Q: What chemical problem does this site on an Actinomyces iron chaperone pose for a nanobody?

A: Its helices and loops mix acidic side chains with small nonpolar patches. A binder has to cover the patches without stranding those charges away from water. The structures described here are computed, as is every verdict on whether a mutation helps, hurts or leaves binding alone.

Q: The target sequence is: MTTPIDDYLAGLGEADREALEQLRSTILVVIPGATERLAYNLPAFRVAGKVLARFAAYKDHLSYFPHSGTVLAGIEPGLLEGLDHASKGTLRFGVDTPLAPELVEALIRAKAREVGLDLAPSTS

The starting nanobody, numbered sequentially along its chain, is: QVQLQESGGGLVQAGGSLRLSCAVSGITFSTYDMYWYRQAPGKQRELVAIITSRGTPMYADSAKGRFTISRDNTKNTVYLQMDNLKPEDTAVYYCNAVVGRDKYWGQGTQVTVSS

Backbone model:
């Protein structure tokens, strides 16, 4: 049985699918109890009714959506070095420039704080 | 040429311990995040643990409290210490590096946990 995110990923070219499968795996390490859904036809990961992670593939890039510029403002600047974040609501990346696991964790935890959720640590 | 070589697997009784090693060559090891995956028979390969280039570990729920990932940048080696092993930990364990769009995998090392 497949999830809606499985169906979304199956429709992508191989390189995009492989990059986003890795991102998906990292997200689920951070929030293992997340419900995988589509929100506005894009992959979304929900905990306690709140979307904590969201991504998409586009023709010429991949995107991660923090959902607010406040999330990005709270991220250690070194983790954002070299990334295209011209829009406060969007991080652009490519198959050649995957998001580091430390950044993915920081983005998710910053979003959880914004929406009032306490997440278990992934380091223990 | 990038090469990853796992070692340290074997047969162990439930409750026992194993330490896996992955020797890495062909890249500037200290700059890359390293991953351990496992694949049990008939199952999908699943992420077990990550160690970032900065040394920060991250664990899947199945590994938390029992497994410890570490790295030694002077030996270009990543380790997975597995304690309190259970029969459900039986799998081939793979180390993995992602270099740009390329994913490099070792050949894997078999871990078998008997009851």
């Amino acid at each position: 049985m497949t999830t809606p995110i499985d169906d979304y990923l199956a429709g992508l070219g191989e390189a995009d699918r492989e990059a986003l499968e890795q991102l998906r795996s990292t997200i689920l390490v951070v929030i293992p109890g997340a419900t995988e859904r589509l929100a506005y036809n894009l992959p979304a990961f929900r905990v306690a009714g709140k979307v904590l992670a969201r991504f998409a593939a586009y023709k010429d890039h991949l995107s991660y959506f923090p959902h607010s510029g406040t999330v990005l403002a709270g991220i250690e600047p070194g983790l954002l070095e070299g990334l295209d974040h011209a829009s406060k609501g969007t991080l652009r990346f490519g198959v050649d420039t995957p998001l580091a696991p430390e950044l993915v964790e920081a983005l998710i935890r910053a979003k959880a704080r914004e929406v009032g959720l306490d997440l278990a640590p992934s380091t223990s | 040429q990038v090469q990853l070589q796992e070692s340290g697997g074997g047969l162990v009784q439930a409750g026992g311990s194993l330490r896996l090693s992955c020797a890495v060559s062909g890249i500037t090891f200290s700059t890359y995040d390293m991953y351990w995956y496992r694949q049990a028979p008939g199952k999908q390969r699943e992420l077990v643990a990550i160690i970032t280039s900065r040394g920060t570990p991250m664990y899947a729920d199945s590994a938390k409290g029992r497994f410890t990932i570490s790295r030694d940048n002077t030996k270009n080696t990543v380790y997975l210490q597995m304690d309190n092993l259970k029969p459900e930990d039986t799998a081939v364990y793979y180390c993995n590096a992602v270099v740009g769009r390329d994913k490099y995998w070792g050949q894997g090392t078999q871990v078998t946990v008997s009851s």

The template is the best design so far, and every mutation is in the nanobody. V98 in CDR3 only grazes target Q22 and P98. Is V98F predicted to be a stronger binder, a weaker one, or unchanged?

A: Weaker. The ring packs against target A19 and Q22, but binder Y35 loses target P101 and binder K103 loses target E18. The extra bulk probably displaces these neighbours.

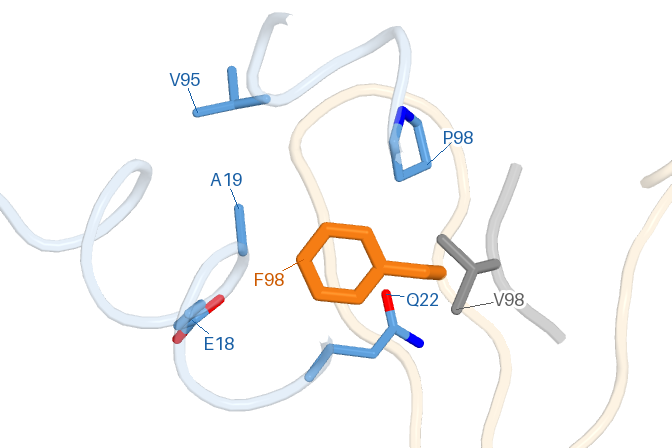
V98F near target E18, A19, Q22, V95 and P98, with the old side chain gray, the new one orange and target residues blue. Dashes in these pictures mark polar contacts in a single prediction; some don't hold up in repeat predictions, and the text doesn't count them.

Q: R101 in CDR3 lies against target V95 and D96, forming a salt bridge with the latter. Does R101Y weaken or strengthen the predicted association?

A: It weakens it greatly, and no reliable pose emerges. Tyrosine has no positive charge to offer the aspartate, which may be why.

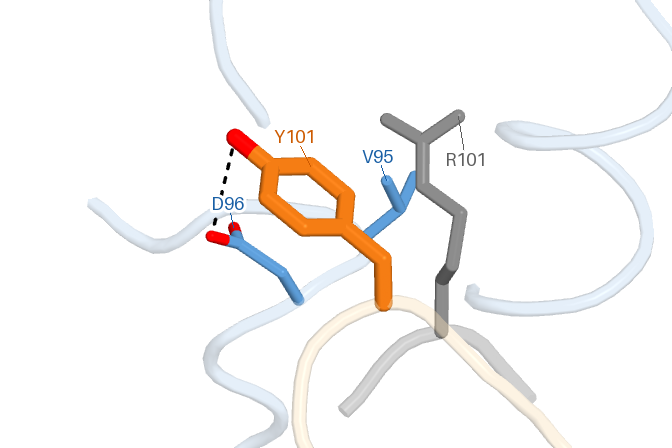
R101Y with target V95 and D96.

Q: T31 in CDR1 has no lasting contact with the target. Does modelled binding get worse or better with T31R?

A: Most likely neither. Arginine finds no steady partner either, so its charge seems to go unused.

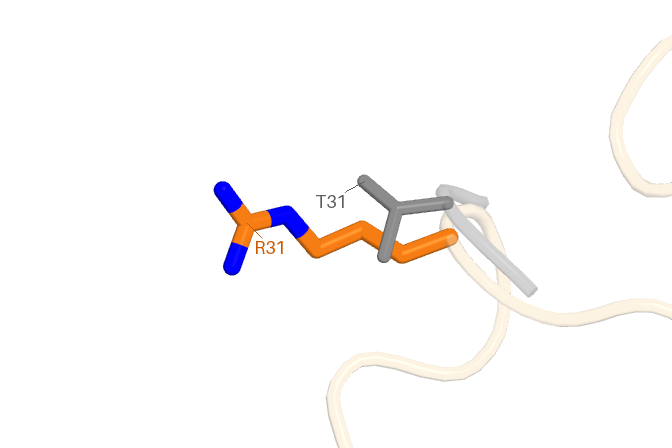
T31R, with no target residue close enough to draw.

Q: T52 in CDR2 rests against target E102. Is T52H bad news for predicted binding?

A: Yes, very bad. The complex no longer has a dependable pose. The imidazole ring may be too large for the space threonine fills.

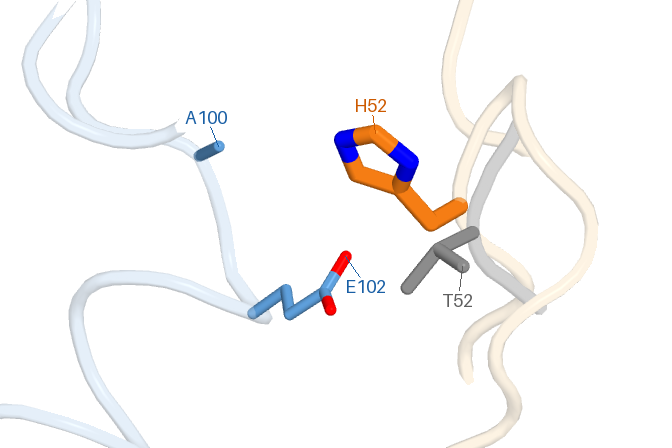
T52H beside target A100 and E102.

Q: R54 in CDR2 forms a salt bridge with target E76. Where do the predictions put R54L: stronger, weaker or unchanged?

A: Much weaker, with no trustworthy pose. Leucine cannot pair with a carboxylate, so this acidic area probably loses a charge partner it needs.

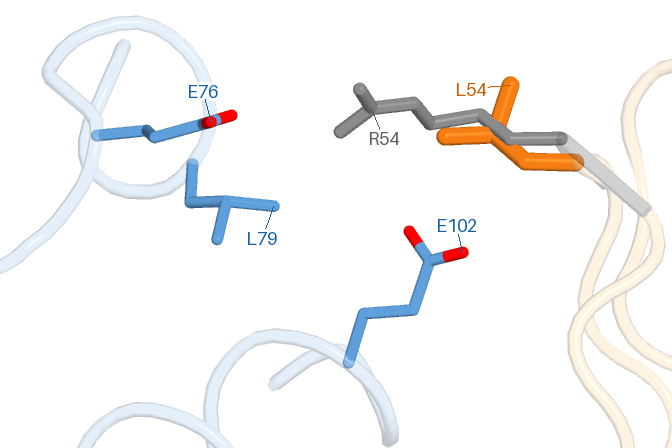
R54L with target E76, L79 and E102.

Q: S53 in CDR2 makes no steady target contact. Is S53I expected to weaken or strengthen the association?

A: To strengthen it, and this variant becomes the template. Isoleucine has no steady partner either, so direct contacts do not explain the gain. One possibility is that its branched side chain steadies the loop between T52 and R54.

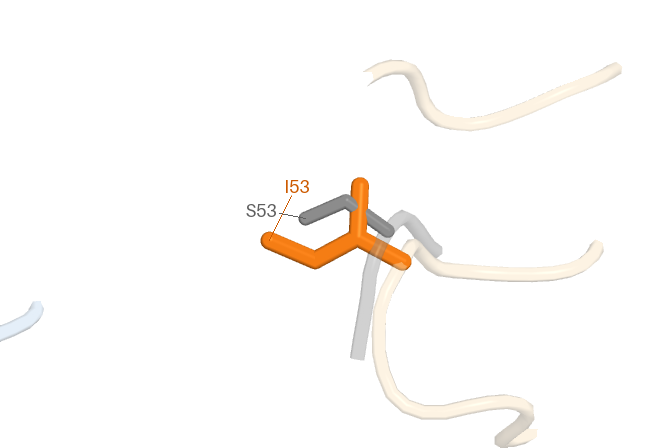
S53I, with no target residue near enough to show.

Q: P57 in CDR2 brushes target S122 and T123. Does computed binding get worse or better with P57N?

A: Most likely neither, so proline stays. Asparagine just brushes T123. Binder T52 gains contact with target P101 and binder T56 hydrogen-bonds to target E102, while binder D33 loses P101 and binder K64 and G65 lose target S124. These shifts may cancel.

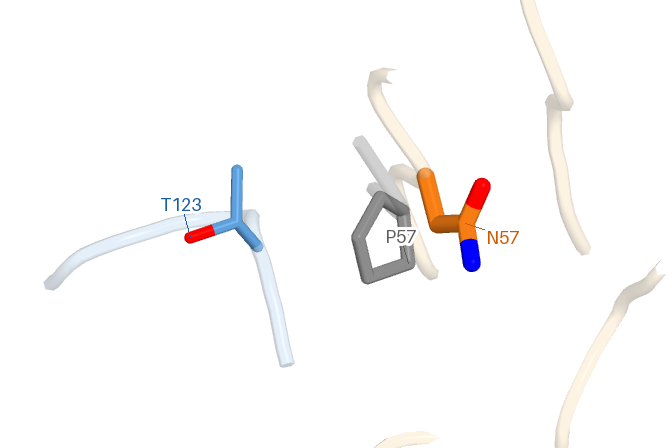
P57N next to target T123.

Q: Is P57Y, replacing that same lightly touching proline, bad news in the predictions?

A: Neither good nor bad. Tyrosine also only grazes target T123. Binder T52 and T56 make the same gains, but binder D33 and Y35 lose target P101, and binder Y37 loses a hydrogen bond to target Q22. It looks like another even trade.

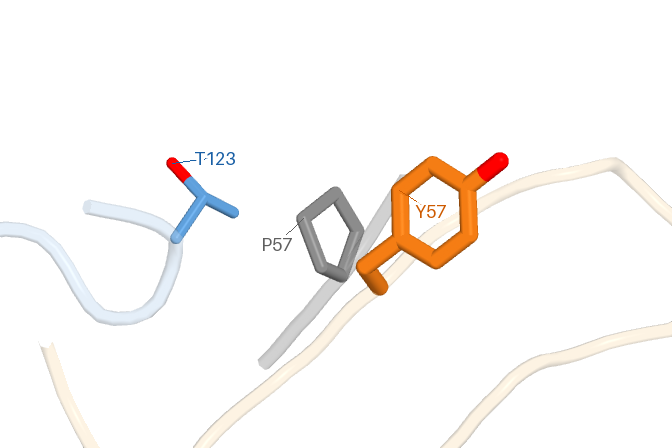
P57Y next to target T123.

Q: And P57A at that position: stronger, weaker or unchanged predicted binding?

A: Weaker. Alanine still skims target T123. Binder T56 gains target E102 and the backbone of binder R101 hydrogen-bonds to target D96, while binder K64 and G65 lose target S124. Asparagine loses those too without penalty, so the contacts leave this drop unexplained.

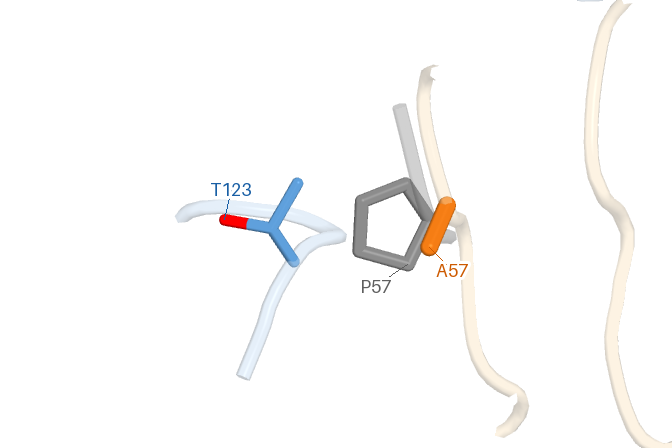
P57A next to target T123.

Q: D33 in CDR1 packs against target P101. Does D33S weaken or strengthen the modelled association?

A: It weakens it. Serine still touches P101, so contact alone is evidently not enough. Aspartate's shape or charge may help organize the surrounding binder side chains.

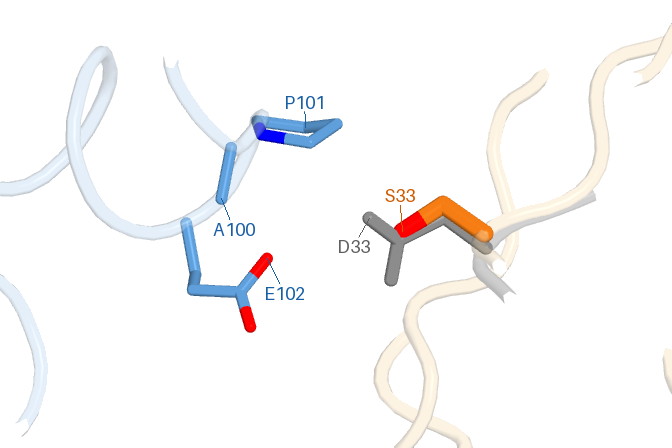
D33S with target A100, P101 and E102.

Q: Is binding predicted to get worse or better when D33M changes that same contact with target P101?

A: Far worse, and no convincing pose is found. A nonpolar side chain might seem to suit proline, but methionine is longer than aspartate and lacks its carboxylate, and either difference could matter.

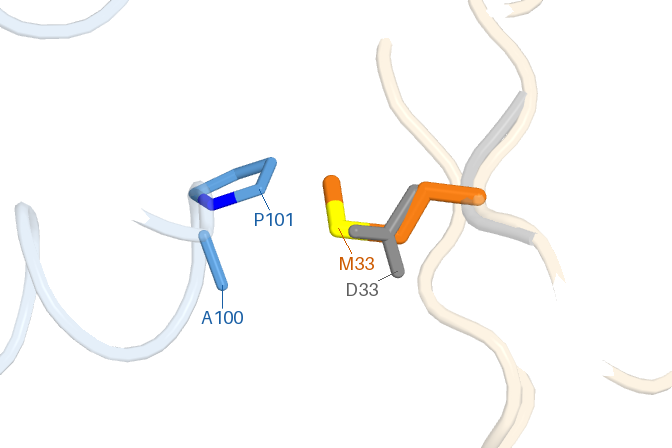
D33M laid onto the earlier design's pose, with target A100 and P101.

Q: In the current template, T56 in CDR2 only grazes target T123. Is T56N bad news for expected binding?

A: Neither good nor bad, and threonine stays. Asparagine hydrogen-bonds to target E102, and binder V98 settles against target Q22. The new bond may merely replace one to water.

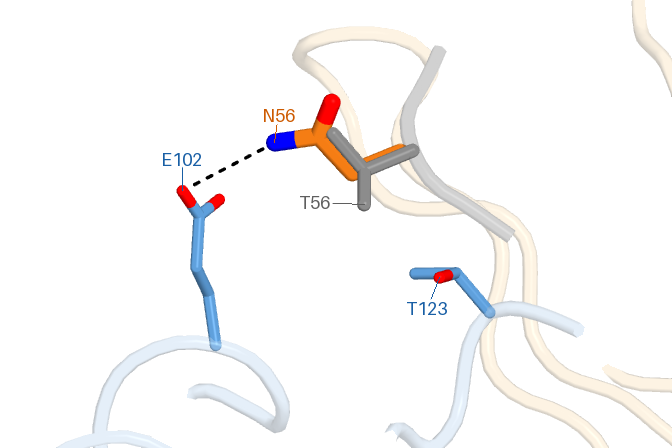
T56N with target E102 and T123.

Q: G100 in CDR3 sits lightly against target V95, D96 and P98. Does G100N count as a stronger, weaker or unchanged binder in the model?

A: Weaker. Asparagine only skims V95 and D96, while binder M58 loses target S122 and binder G65 loses its backbone hydrogen bond to target S124. A side chain here may alter the loop enough to shift the whole nanobody.

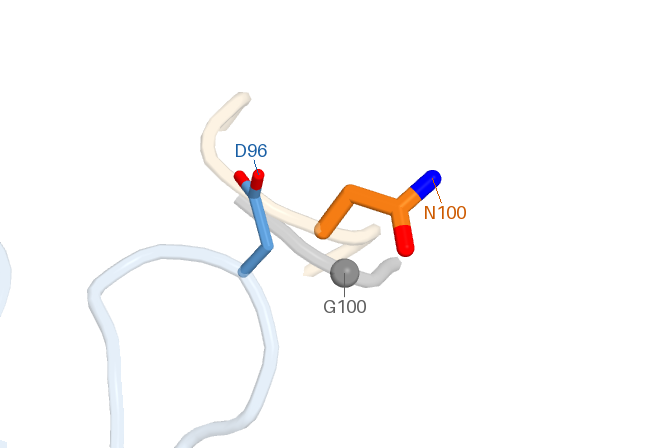
G100N beside target D96.

Q: Back at binder R101, the partner of target V95 and D96, does R101L weaken or strengthen the computed association?

A: It weakens it sharply, leaving no reliable pose. Aliphatic and aromatic replacements fare alike, which suggests that arginine's charge or reach matters more than nonpolar packing.

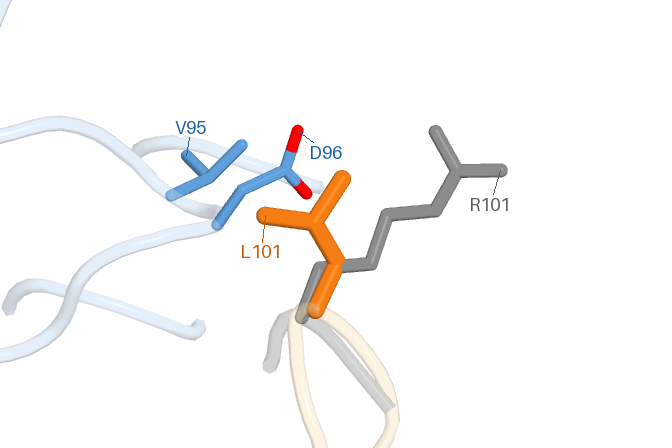
R101L laid onto the earlier design's pose, with target V95 and D96.

Q: M58 in CDR2 packs against target V29, P101, E105 and S122. Does predicted binding get worse or better with M58H?

A: Much worse. The nanobody adopts a different pose, in which histidine hydrogen-bonds to the backbone of target D96 and touches target T97. A rigid, polar ring probably cannot mould itself to the original patch as methionine does.

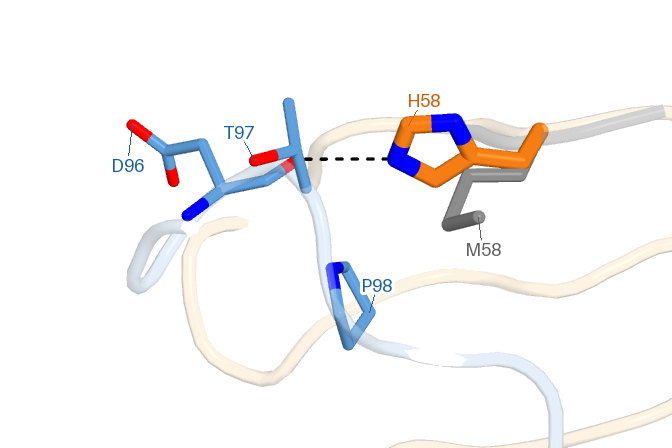
M58H, with the old binder laid onto the new pose, near target D96, T97 and P98.

Q: D33G removes the side chain that lies against target P101. Is that bad news for modelled binding?

A: Yes, very bad, and the pose becomes uncertain. Glycine offers no side-chain packing and may loosen CDR1. With serine and methionine also worse, the preference seems specific to aspartate's shape or charge.

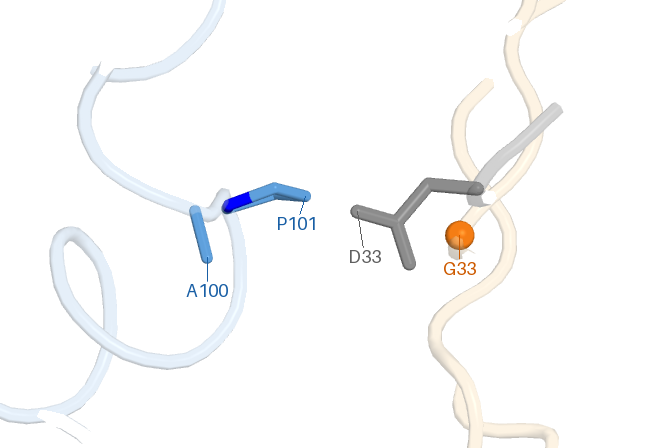
D33G with target A100 and P101.

Q: K103 in CDR3 packs against target E18 and hydrogen-bonds to its backbone. Is K103R predicted to be stronger, weaker or unchanged?

A: Stronger, and it becomes the template. Arginine gives up the backbone bond but packs against target E18 and A19 and hydrogen-bonds to target Q22. Binder N96 gains a hydrogen bond to Q22 as well. The broad guanidinium group likely engages more of this helix while keeping the positive charge.

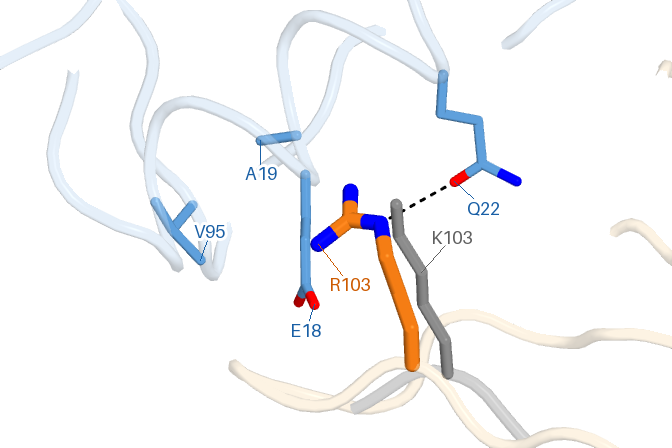
K103R with target E18, A19, Q22 and V95.

Q: Which design is best overall?

A: S53I+K103R, which is predicted to bind far better than the start and has a confidently modelled interface. Its sequence is: QVQLQESGGGLVQAGGSLRLSCAVSGITFSTYDMYWYRQAPGKQRELVAIITIRGTPMYADSAKGRFTISRDNTKNTVYLQMDNLKPEDTAVYYCNAVVGRDRYWGQGTQVTVSS

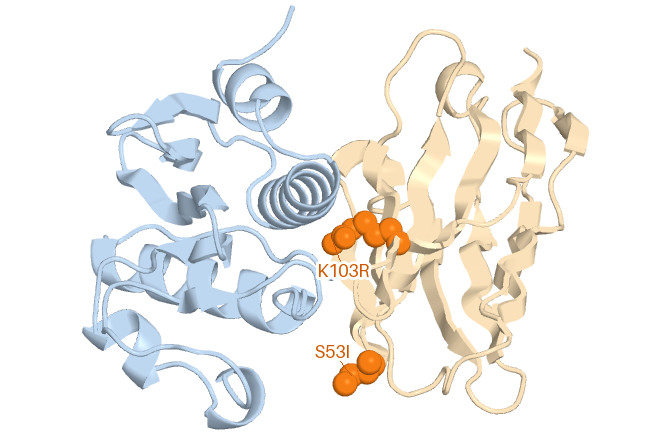
The final complex, with the target pale blue, the binder pale orange and the side chains that differ from the start as orange spheres.

Q: What does this target want from a binder?

A: The predictions favor a close fit around target P101 and E102, with aspartate at binder position 33, compact threonine at 52 and flexible, nonpolar methionine at 58. They favor arginine at binder 54, facing target E76 and E102, at 101, facing target D96, and at 103, along target E18, A19 and Q22. Binder R101 packs against D96 in the final model without a clear salt bridge, so its role may go beyond charge pairing. Isoleucine is preferred to serine at binder 53, despite making no steady contact.

The modelled interface also has binder Y35 and I50 on target P101, binder Y37 on target Q22, binder L47 on target S25 and V29, and binder Y59, K64 and G65 along target P121 to S124, though no variant tests these positions.

The predictions argue against uncharged replacements for binder R54 and R101, rings at 52, 58 and 98, alanine at 57, and giving up D33 or G100. Binder positions 31, 56 and 57 tolerate some changes without predicted benefit, so a new contact is worth judging alongside whatever is lost elsewhere.